Biochemist: A lone tryptophan sits in the sheet of our target, a DUF3006 domain-containing protein from Thermotogota. The target reads: MSDCEKLLEKIAERFGCKVWVCEKIGKRISHIPGLKAGEERFLPPMVGFEDEKYVVFVQADEMSDQLKDMCEKVIECVRSDRKDRTPPRKGDS

The starting minibinder reads: QKIEISERNGIAWVEIENVKSEKELERLAKRIARKIFLKYGKKVKRVFVFAKNIGWMYDEDGTYESEEKELN

Backbone model:
């Protein structure tokens, strides 16, 4: 089990949520196989954290700062694990 | 099709069945996103449209970027 999968499982257990990661290519997004954890919730998905290449979706009762921080760490983990460089990066705010 | 709206984040989540190609999904997703933005106005700022593991994301202004190729 990869470190990223372990982190996702920790998030799901700690926050009682479903969490999964998708890869973005422009406006097209796809679920990254194996990068999900937690049981389905009957809640609309929210964005926990995202960057140019990835987005973490969460089904949880609330989006706390702690949950957002953990979602950011998931994306850092995924970037490190895949070693995918994003050469162009536009400042958006 | 199933539409879920999160009032906290202004996100509409749409799941579609019976879509057999990414080209068809993209066309449907753009059309659905436009309809949702029109229907829900400022309550929705982002639409995700998925079939299985593939989806499309649209911001409010993102549905207008290819106006020159309207199907109708």
């Amino acid at each position: 089990m990869s470190d990223c999968e372990k982190l996702l499982e920790k998030i799901a257990e700690r926050f009682g949520c479903k969490v999964w990661v998708c890869e973005k290519i422009g406006k097209r997004i796809s679920h990254i196989p194996g990068l999900k954890a937690g049981e389905e919730r009957f809640l609309p998905p929210m964005v926990g954290f995202e960057d140019e290449k990835y987005v973490v979706f969460v089904q949880a009762d609330e989006m706390s700062d702690q949950l957002k921080d953990m979602c950011e760490k998931v994306i850092e983990c995924v970037r490190s694990d895949r070693k995918d460089r994003t050469p162009p990066r536009k400042g958006d705010s | 099709q199933k539409i879920e709206i999160s009032e906290r984040n202004g996100i509409a989540w749409v799941e579609i069945e019976n879509v057999k190609s990414e080209k068809e999904l993209e066309r449907l997703a753009k059309r659905i996103a436009r309809k949702i933005f029109l229907k829900y106005g400022k309550k929705v700022k982002r639409v995700f449209v998925f079939a299985k593991n593939i989806g499309w994301m649209y911001d409010e202004d993102g549905t207008y970027e290819s106006e020159e190729k309207e199907l109708n």

How do they meet?

Structural biologist: Every structure and outcome here is a computer prediction, with nothing measured at the bench. Binder Trp13 rests on that tryptophan, target Trp20. The binder's fourth strand and the preceding loop pair with the backbone of target Lys27, Ile29 and His31. Each round alters the parent sequence, the best binder so far.

Biochemist: What do Phe48→Ile and Gly55→Ala do?

Structural biologist: They underperform badly in silico, with no reliable pose. Binder Phe48 covers target Ile29 and Phe57 in the parent, while Gly55 bonds to Ile29's backbone. Lost aromatic packing or crowding between strands could be responsible.

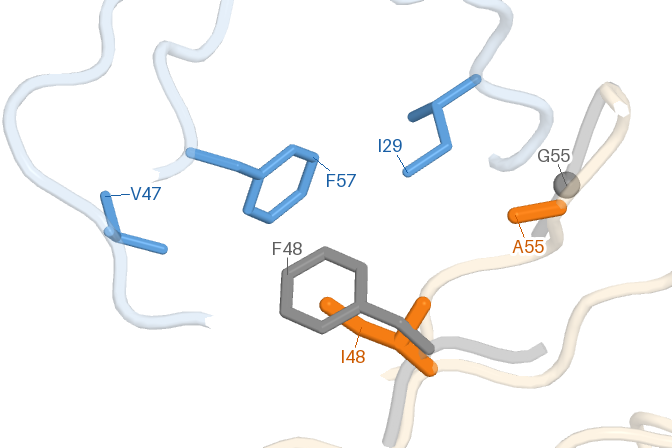
Phe48→Ile and Gly55→Ala near target Ile29 and Phe57, with old side chains gray, new ones orange and target residues blue. Throughout, dashed lines are the polar contacts of just the one model drawn; the text goes by what most predictions agree on, which may be fewer bonds.

Biochemist: And Trp56→Lys with Met57→Tyr?

Structural biologist: This pair also underperforms by far. The parent's Trp56 lies against target Lys27 and Arg28, and its Met57 bonds to Lys27's backbone. The variant has no dependable placement, perhaps because lysine faces two positive residues.

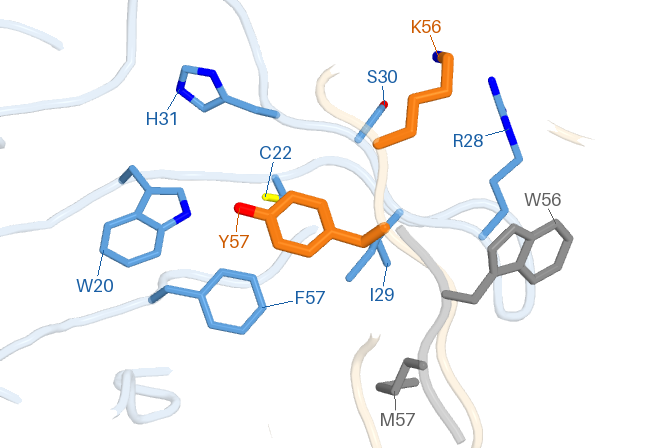
Trp56→Lys and Met57→Tyr overlaid on the parent pose, near target Arg28 and Ile29.

Biochemist: What about Arg8→Ile and Asn9→Leu?

Structural biologist: They underperform. In this binder loop, position 8 makes no lasting contact either way, and Leu9 meets target Met46 as asparagine does, so the contacts leave the decline unexplained.

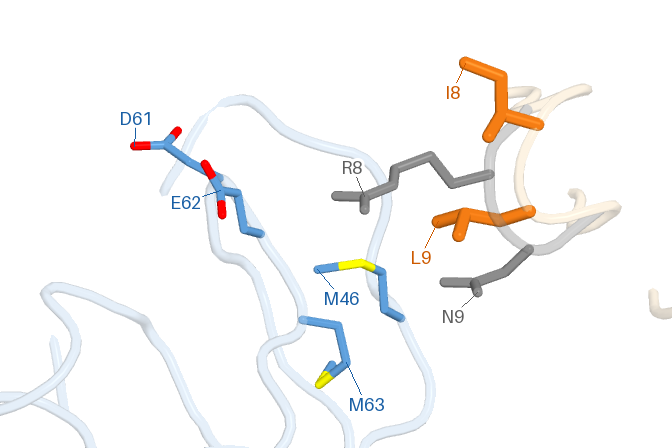
Arg8→Ile and Asn9→Leu near target Met46 and Met63.

Biochemist: Glu4→Tyr with Asn53→Leu?

Structural biologist: The variant underperforms in silico, despite added packing. Binder Tyr4 settles on target Pro44, which glutamate only grazes. Leu53 keeps its backbone bond and packing with target His31, which binder Phe50 now touches too. The cause is unclear.

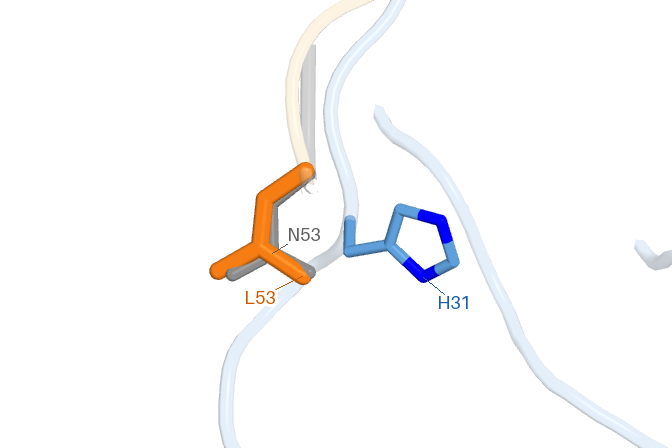
Asn53→Leu beside target His31.

Biochemist: Suppose Trp56→Lys comes with Met57→Gln?

Structural biologist: That underperforms, and the binder sits differently. The packing on target Lys27 and Arg28 and the backbone bond to Lys27 disappear, while Gln57 brushes target Trp20, Phe42 and Gln59. Lysine is again a suspect, though never tested alone.

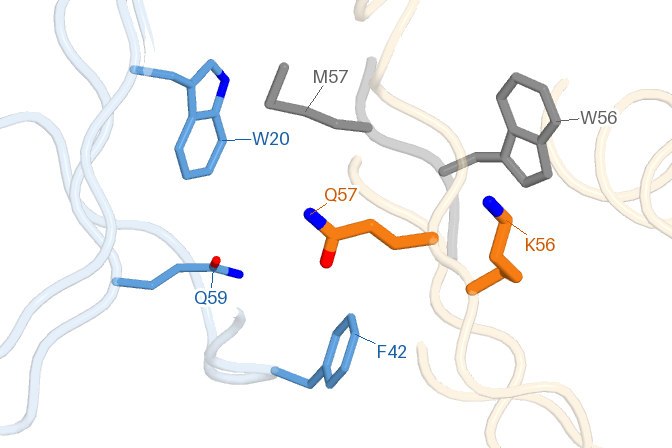
Trp56→Lys and Met57→Gln near target Trp20, Phe42 and Gln59, with the parent overlaid on the new pose.

Biochemist: How do Ile5→Tyr and Glu65→Ala fare?

Structural biologist: They underperform the parent sequence. Binder position 5 loses its faint touch on target Pro44, and Asn9 leaves target Met46. Position 65 has no steady partner before or after, so a shifted first strand may be involved.

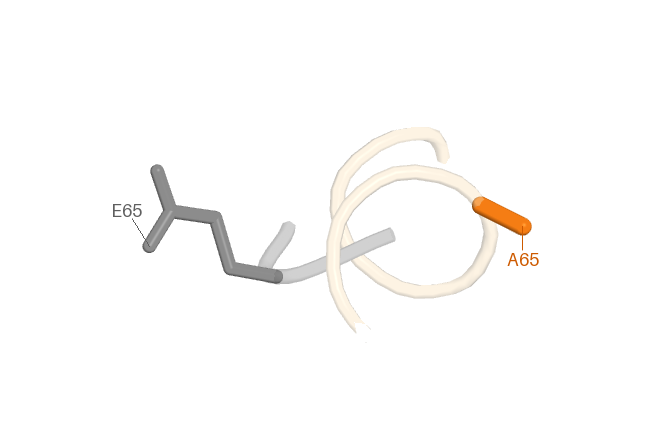
Glu65→Ala, with the parent overlaid on the new pose and no target residue nearby.

Biochemist: Arg8→Lys and Trp13→Met?

Structural biologist: These underperform too, and the pose becomes uncertain. Binder Arg8 has no stable contact to lose, but Trp13, on the second strand, spans target Trp20, Pro45 and Phe57. Methionine probably covers that broad nonpolar patch less well.

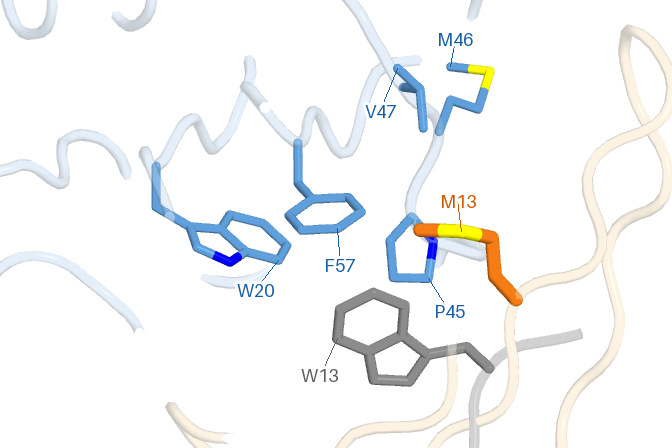
Trp13→Met near target Trp20, Pro45 and Phe57.

Biochemist: What happens with Ile54→Leu and Gly55→Lys?

Structural biologist: They underperform severely in silico, with no convincing docking. Binder Ile54 only skims target Arg28, Ile29 and Ser30, whereas Gly55 pairs with Ile29. A long side chain there plausibly obstructs the pairing.

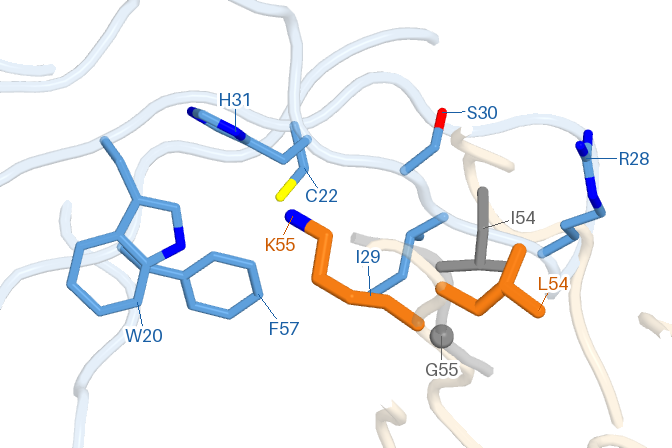
Ile54→Leu and Gly55→Lys overlaid on the parent pose, near target Arg28, Ile29 and Ser30.

Biochemist: And Glu22→Lys with Glu65→Trp?

Structural biologist: The design underperforms by a wide margin and cannot be placed reliably. Glu22, on the binder's first helix, forms a salt bridge with target Arg28 that lysine cannot make. Added bulk at the unengaged position 65 might also contribute.

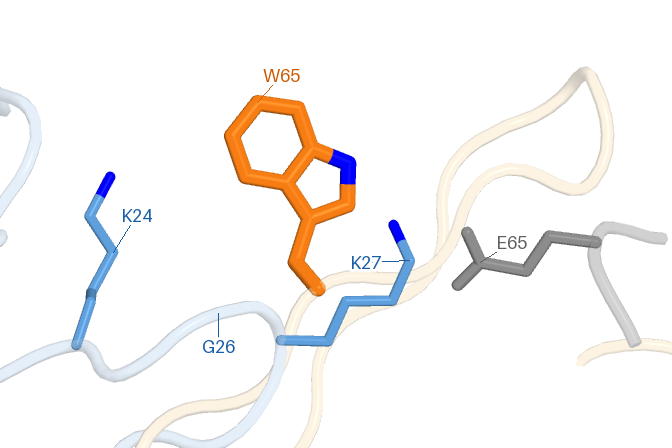
Glu65→Trp overlaid on the parent pose, near target Lys24, Gly26 and Lys27.

Biochemist: Glu22→Leu by itself?

Structural biologist: It underperforms. Leucine gives up the salt bridge and scarcely reaches target Arg28. This single substitution suggests that the negative charge is useful there.

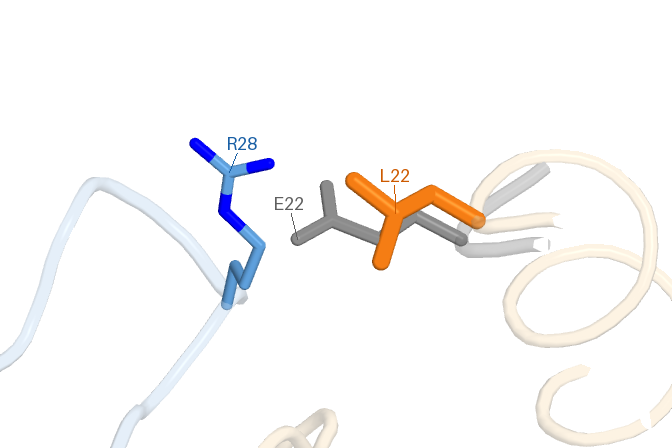
Glu22→Leu beside target Arg28.

Biochemist: What of Glu22→Asp with Gly55→Trp?

Structural biologist: They underperform heavily, without a trustworthy pose. Aspartate may be too short for target Arg28, and tryptophan may block the backbone bond to target Ile29. This round cannot separate the two.

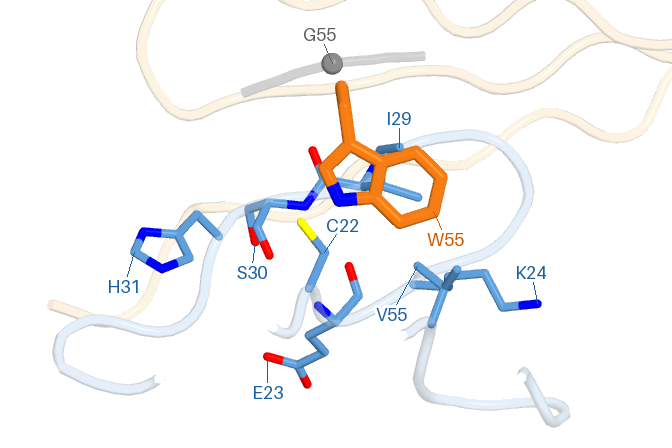
Gly55→Trp overlaid on the parent pose, near target Cys22, Ile29 and His31.

Biochemist: Glu4→Ser?

Structural biologist: It outperforms in silico and becomes the parent sequence. Glutamate grazes target Leu43, Pro44 and Pro45, while serine holds no steady contact. Binder Arg8 now leans on target Pro44, and Asn9 leaves target Met46. Perhaps removing a charge beside this nonpolar stretch helps.

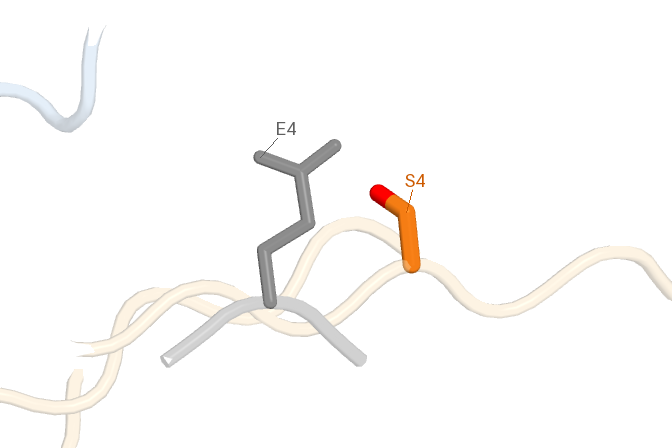
Glu4→Ser, with the earlier binder overlaid on the new pose and no target residue nearby.

Biochemist: How about Asn9→Gln and Trp56→Phe?

Structural biologist: Together they outperform, and both carry forward. Where asparagine had lost contact, the longer Gln9 lies against target Met46 and Val47 and hydrogen-bonds to Val47's backbone. Phe56 keeps a ring on target Lys27 and Arg28. Binder Ser4, Ile11 and Met57 gain target Pro44, Val47 and Lys24 respectively, while binder Ser6 and Arg8 release Pro44 and Phe48 releases Val47. The new bond is an appealing explanation, but neither substitution is isolated.

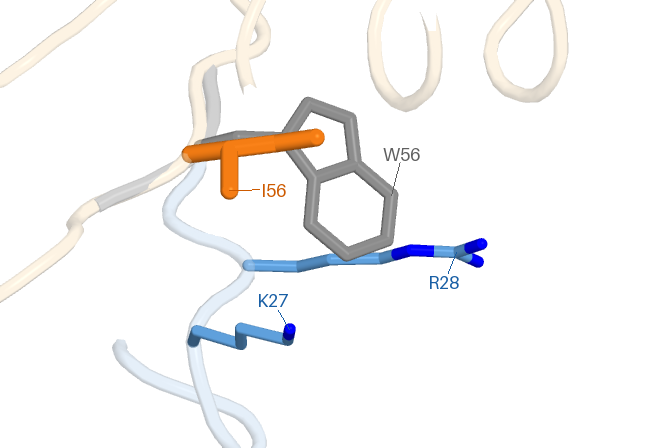
Trp56→Ile near target Lys27 and Arg28.

Biochemist: Just before that round, with only Ser4 adopted, come Trp56→Ile and Tyr64→Lys. How do they fare?

Structural biologist: They greatly underperform that parent, with no credible pose. Isoleucine lacks the flat face that binder Trp56 lays on target Lys27 and Arg28. Binder Tyr64 has no regular target contact, though replacing it might disturb the second helix. So the parent sequence going forward carries Ser4, Gln9 and Phe56.

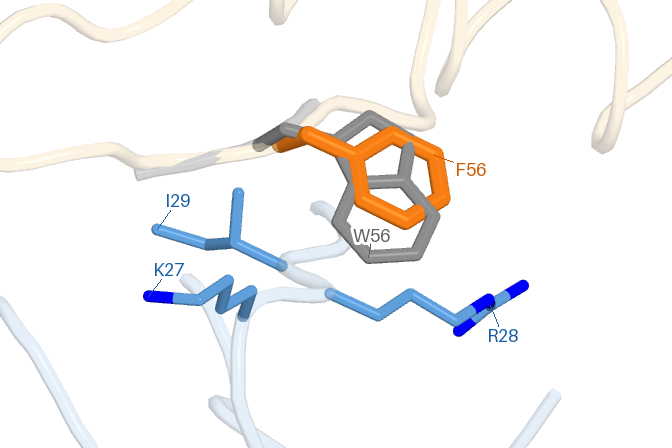
Trp56→Phe near target Lys27, Arg28 and Ile29.

Biochemist: Glu22→Lys with Ile54→His?

Structural biologist: They roughly match the parent, which stays. Binder Lys22 puts a like charge near target Arg28, but His54 hydrogen-bonds to target Ser30, which isoleucine only skims. That bond may offset the lost salt bridge.

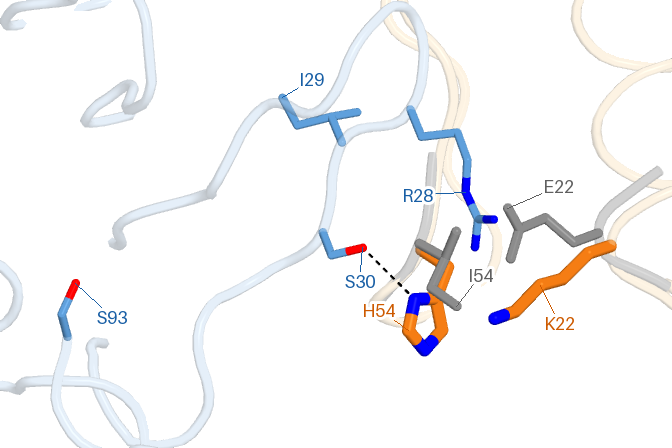
Glu22→Lys and Ile54→His near target Arg28 and Ser30.

Biochemist: And Glu15→Asp with Thr63→Ala?

Structural biologist: This pair outperforms in silico and joins the parent sequence. Neither position steadily touches the target, before or after. Binder Met57 gains packing on target Ile29, and binder Arg46 nears the like-charged target Lys24, so the benefit is presumably indirect.

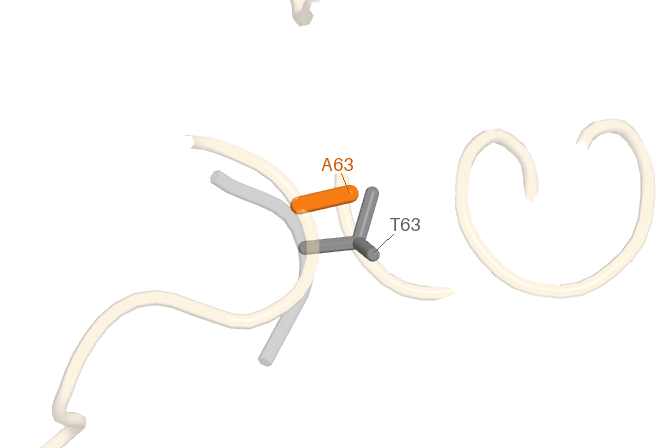
Thr63→Ala, with no target residue nearby.

Biochemist: Ser6→Val and Glu22→Ala?

Structural biologist: They underperform sharply. Binder Val6 turns glancing contact into packing on target Pro44 and Met46, but Ala22 forfeits the bridge to target Arg28. Binder Met57 also slips off target Lys24 and Lys27, and Phe50 off target His31. These losses apparently outweigh the gains.

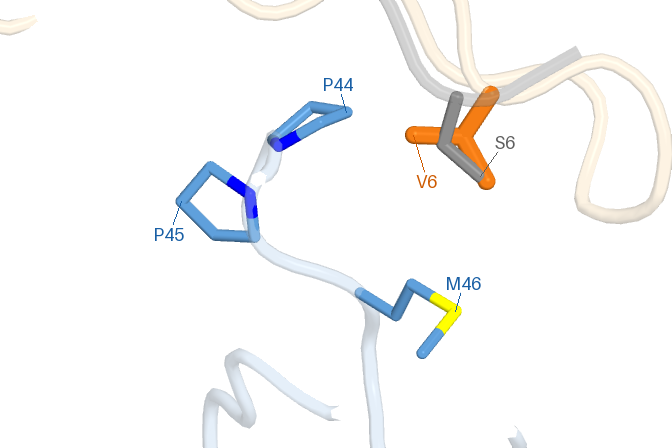
Ser6→Val near target Pro44, Pro45 and Met46.

Biochemist: What does Asn53→Gln do?

Structural biologist: It performs about level with the parent and is not kept. Both residues rest on target His31 and bond to it through the backbone, which may explain the tolerance.

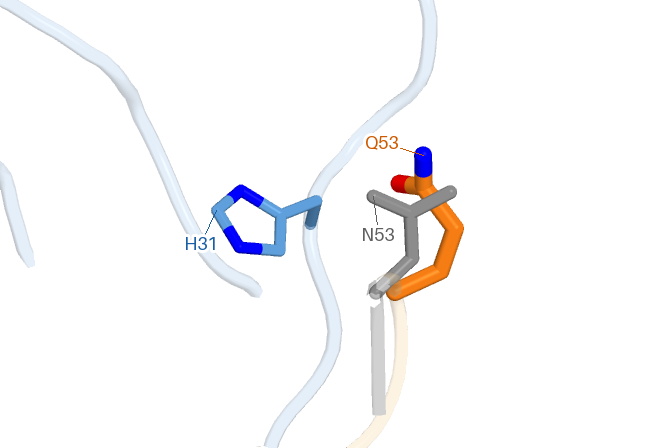
Asn53→Gln beside target His31.

Biochemist: Phe56→Trp with Glu65→Arg?

Structural biologist: They underperform in silico. Either ring covers target Lys27 and Arg28, but in this parent binder Glu65 forms a salt bridge with Lys27, which arginine loses. Binder Glu22 and Met57 also lose packing on Arg28 and Lys27 respectively. The charge reversal is a plausible, unproven cause.

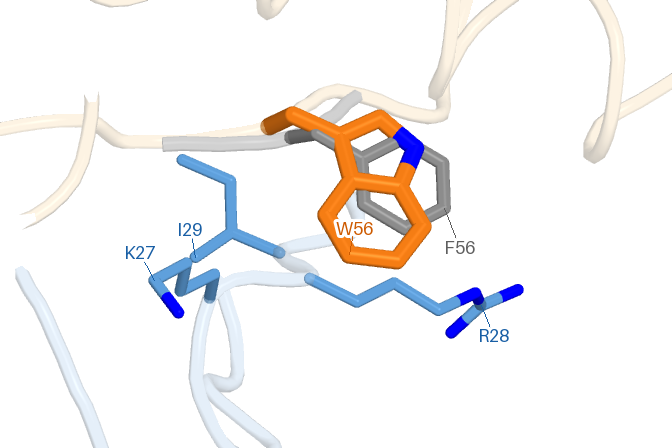
Phe56→Trp near target Lys27, Arg28 and Ile29.

Biochemist: Which design comes out best?

Structural biologist: The one carrying Glu4→Ser, Asn9→Gln, Glu15→Asp, Trp56→Phe and Thr63→Ala. It far outperforms the start in silico, with a confidently predicted interface. It reads: QKISISERQGIAWVDIENVKSEKELERLAKRIARKIFLKYGKKVKRVFVFAKNIGFMYDEDGAYESEEKELN

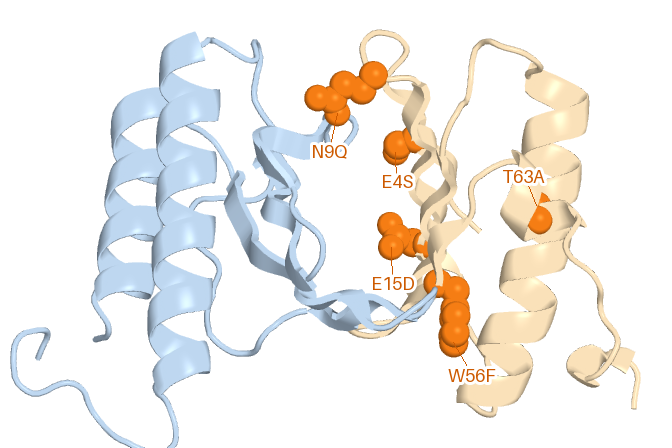
The final complex, with the target pale blue, the binder pale orange and side chains that differ from the start as orange spheres.

Biochemist: So what does this target want?

Structural biologist: The predictions favor backbone pairing through binder positions 53, 55 and 57, with an amide side chain at 53 and glycine at 55. They favor aromatics at 13, 48 and 50 over target Trp20, Ile29 and Phe57, glutamine at 9 reaching target Val47, and a small serine at 4. Around target Lys27 and Arg28, they prefer a ring at 56 and glutamates at 22 and 65, although Lys22 is tolerated alongside His54. They argue against any side chain at 55, lysine or isoleucine at 56, methionine at 13 and nonpolar residues at 22, though most of those warnings rest on paired substitutions.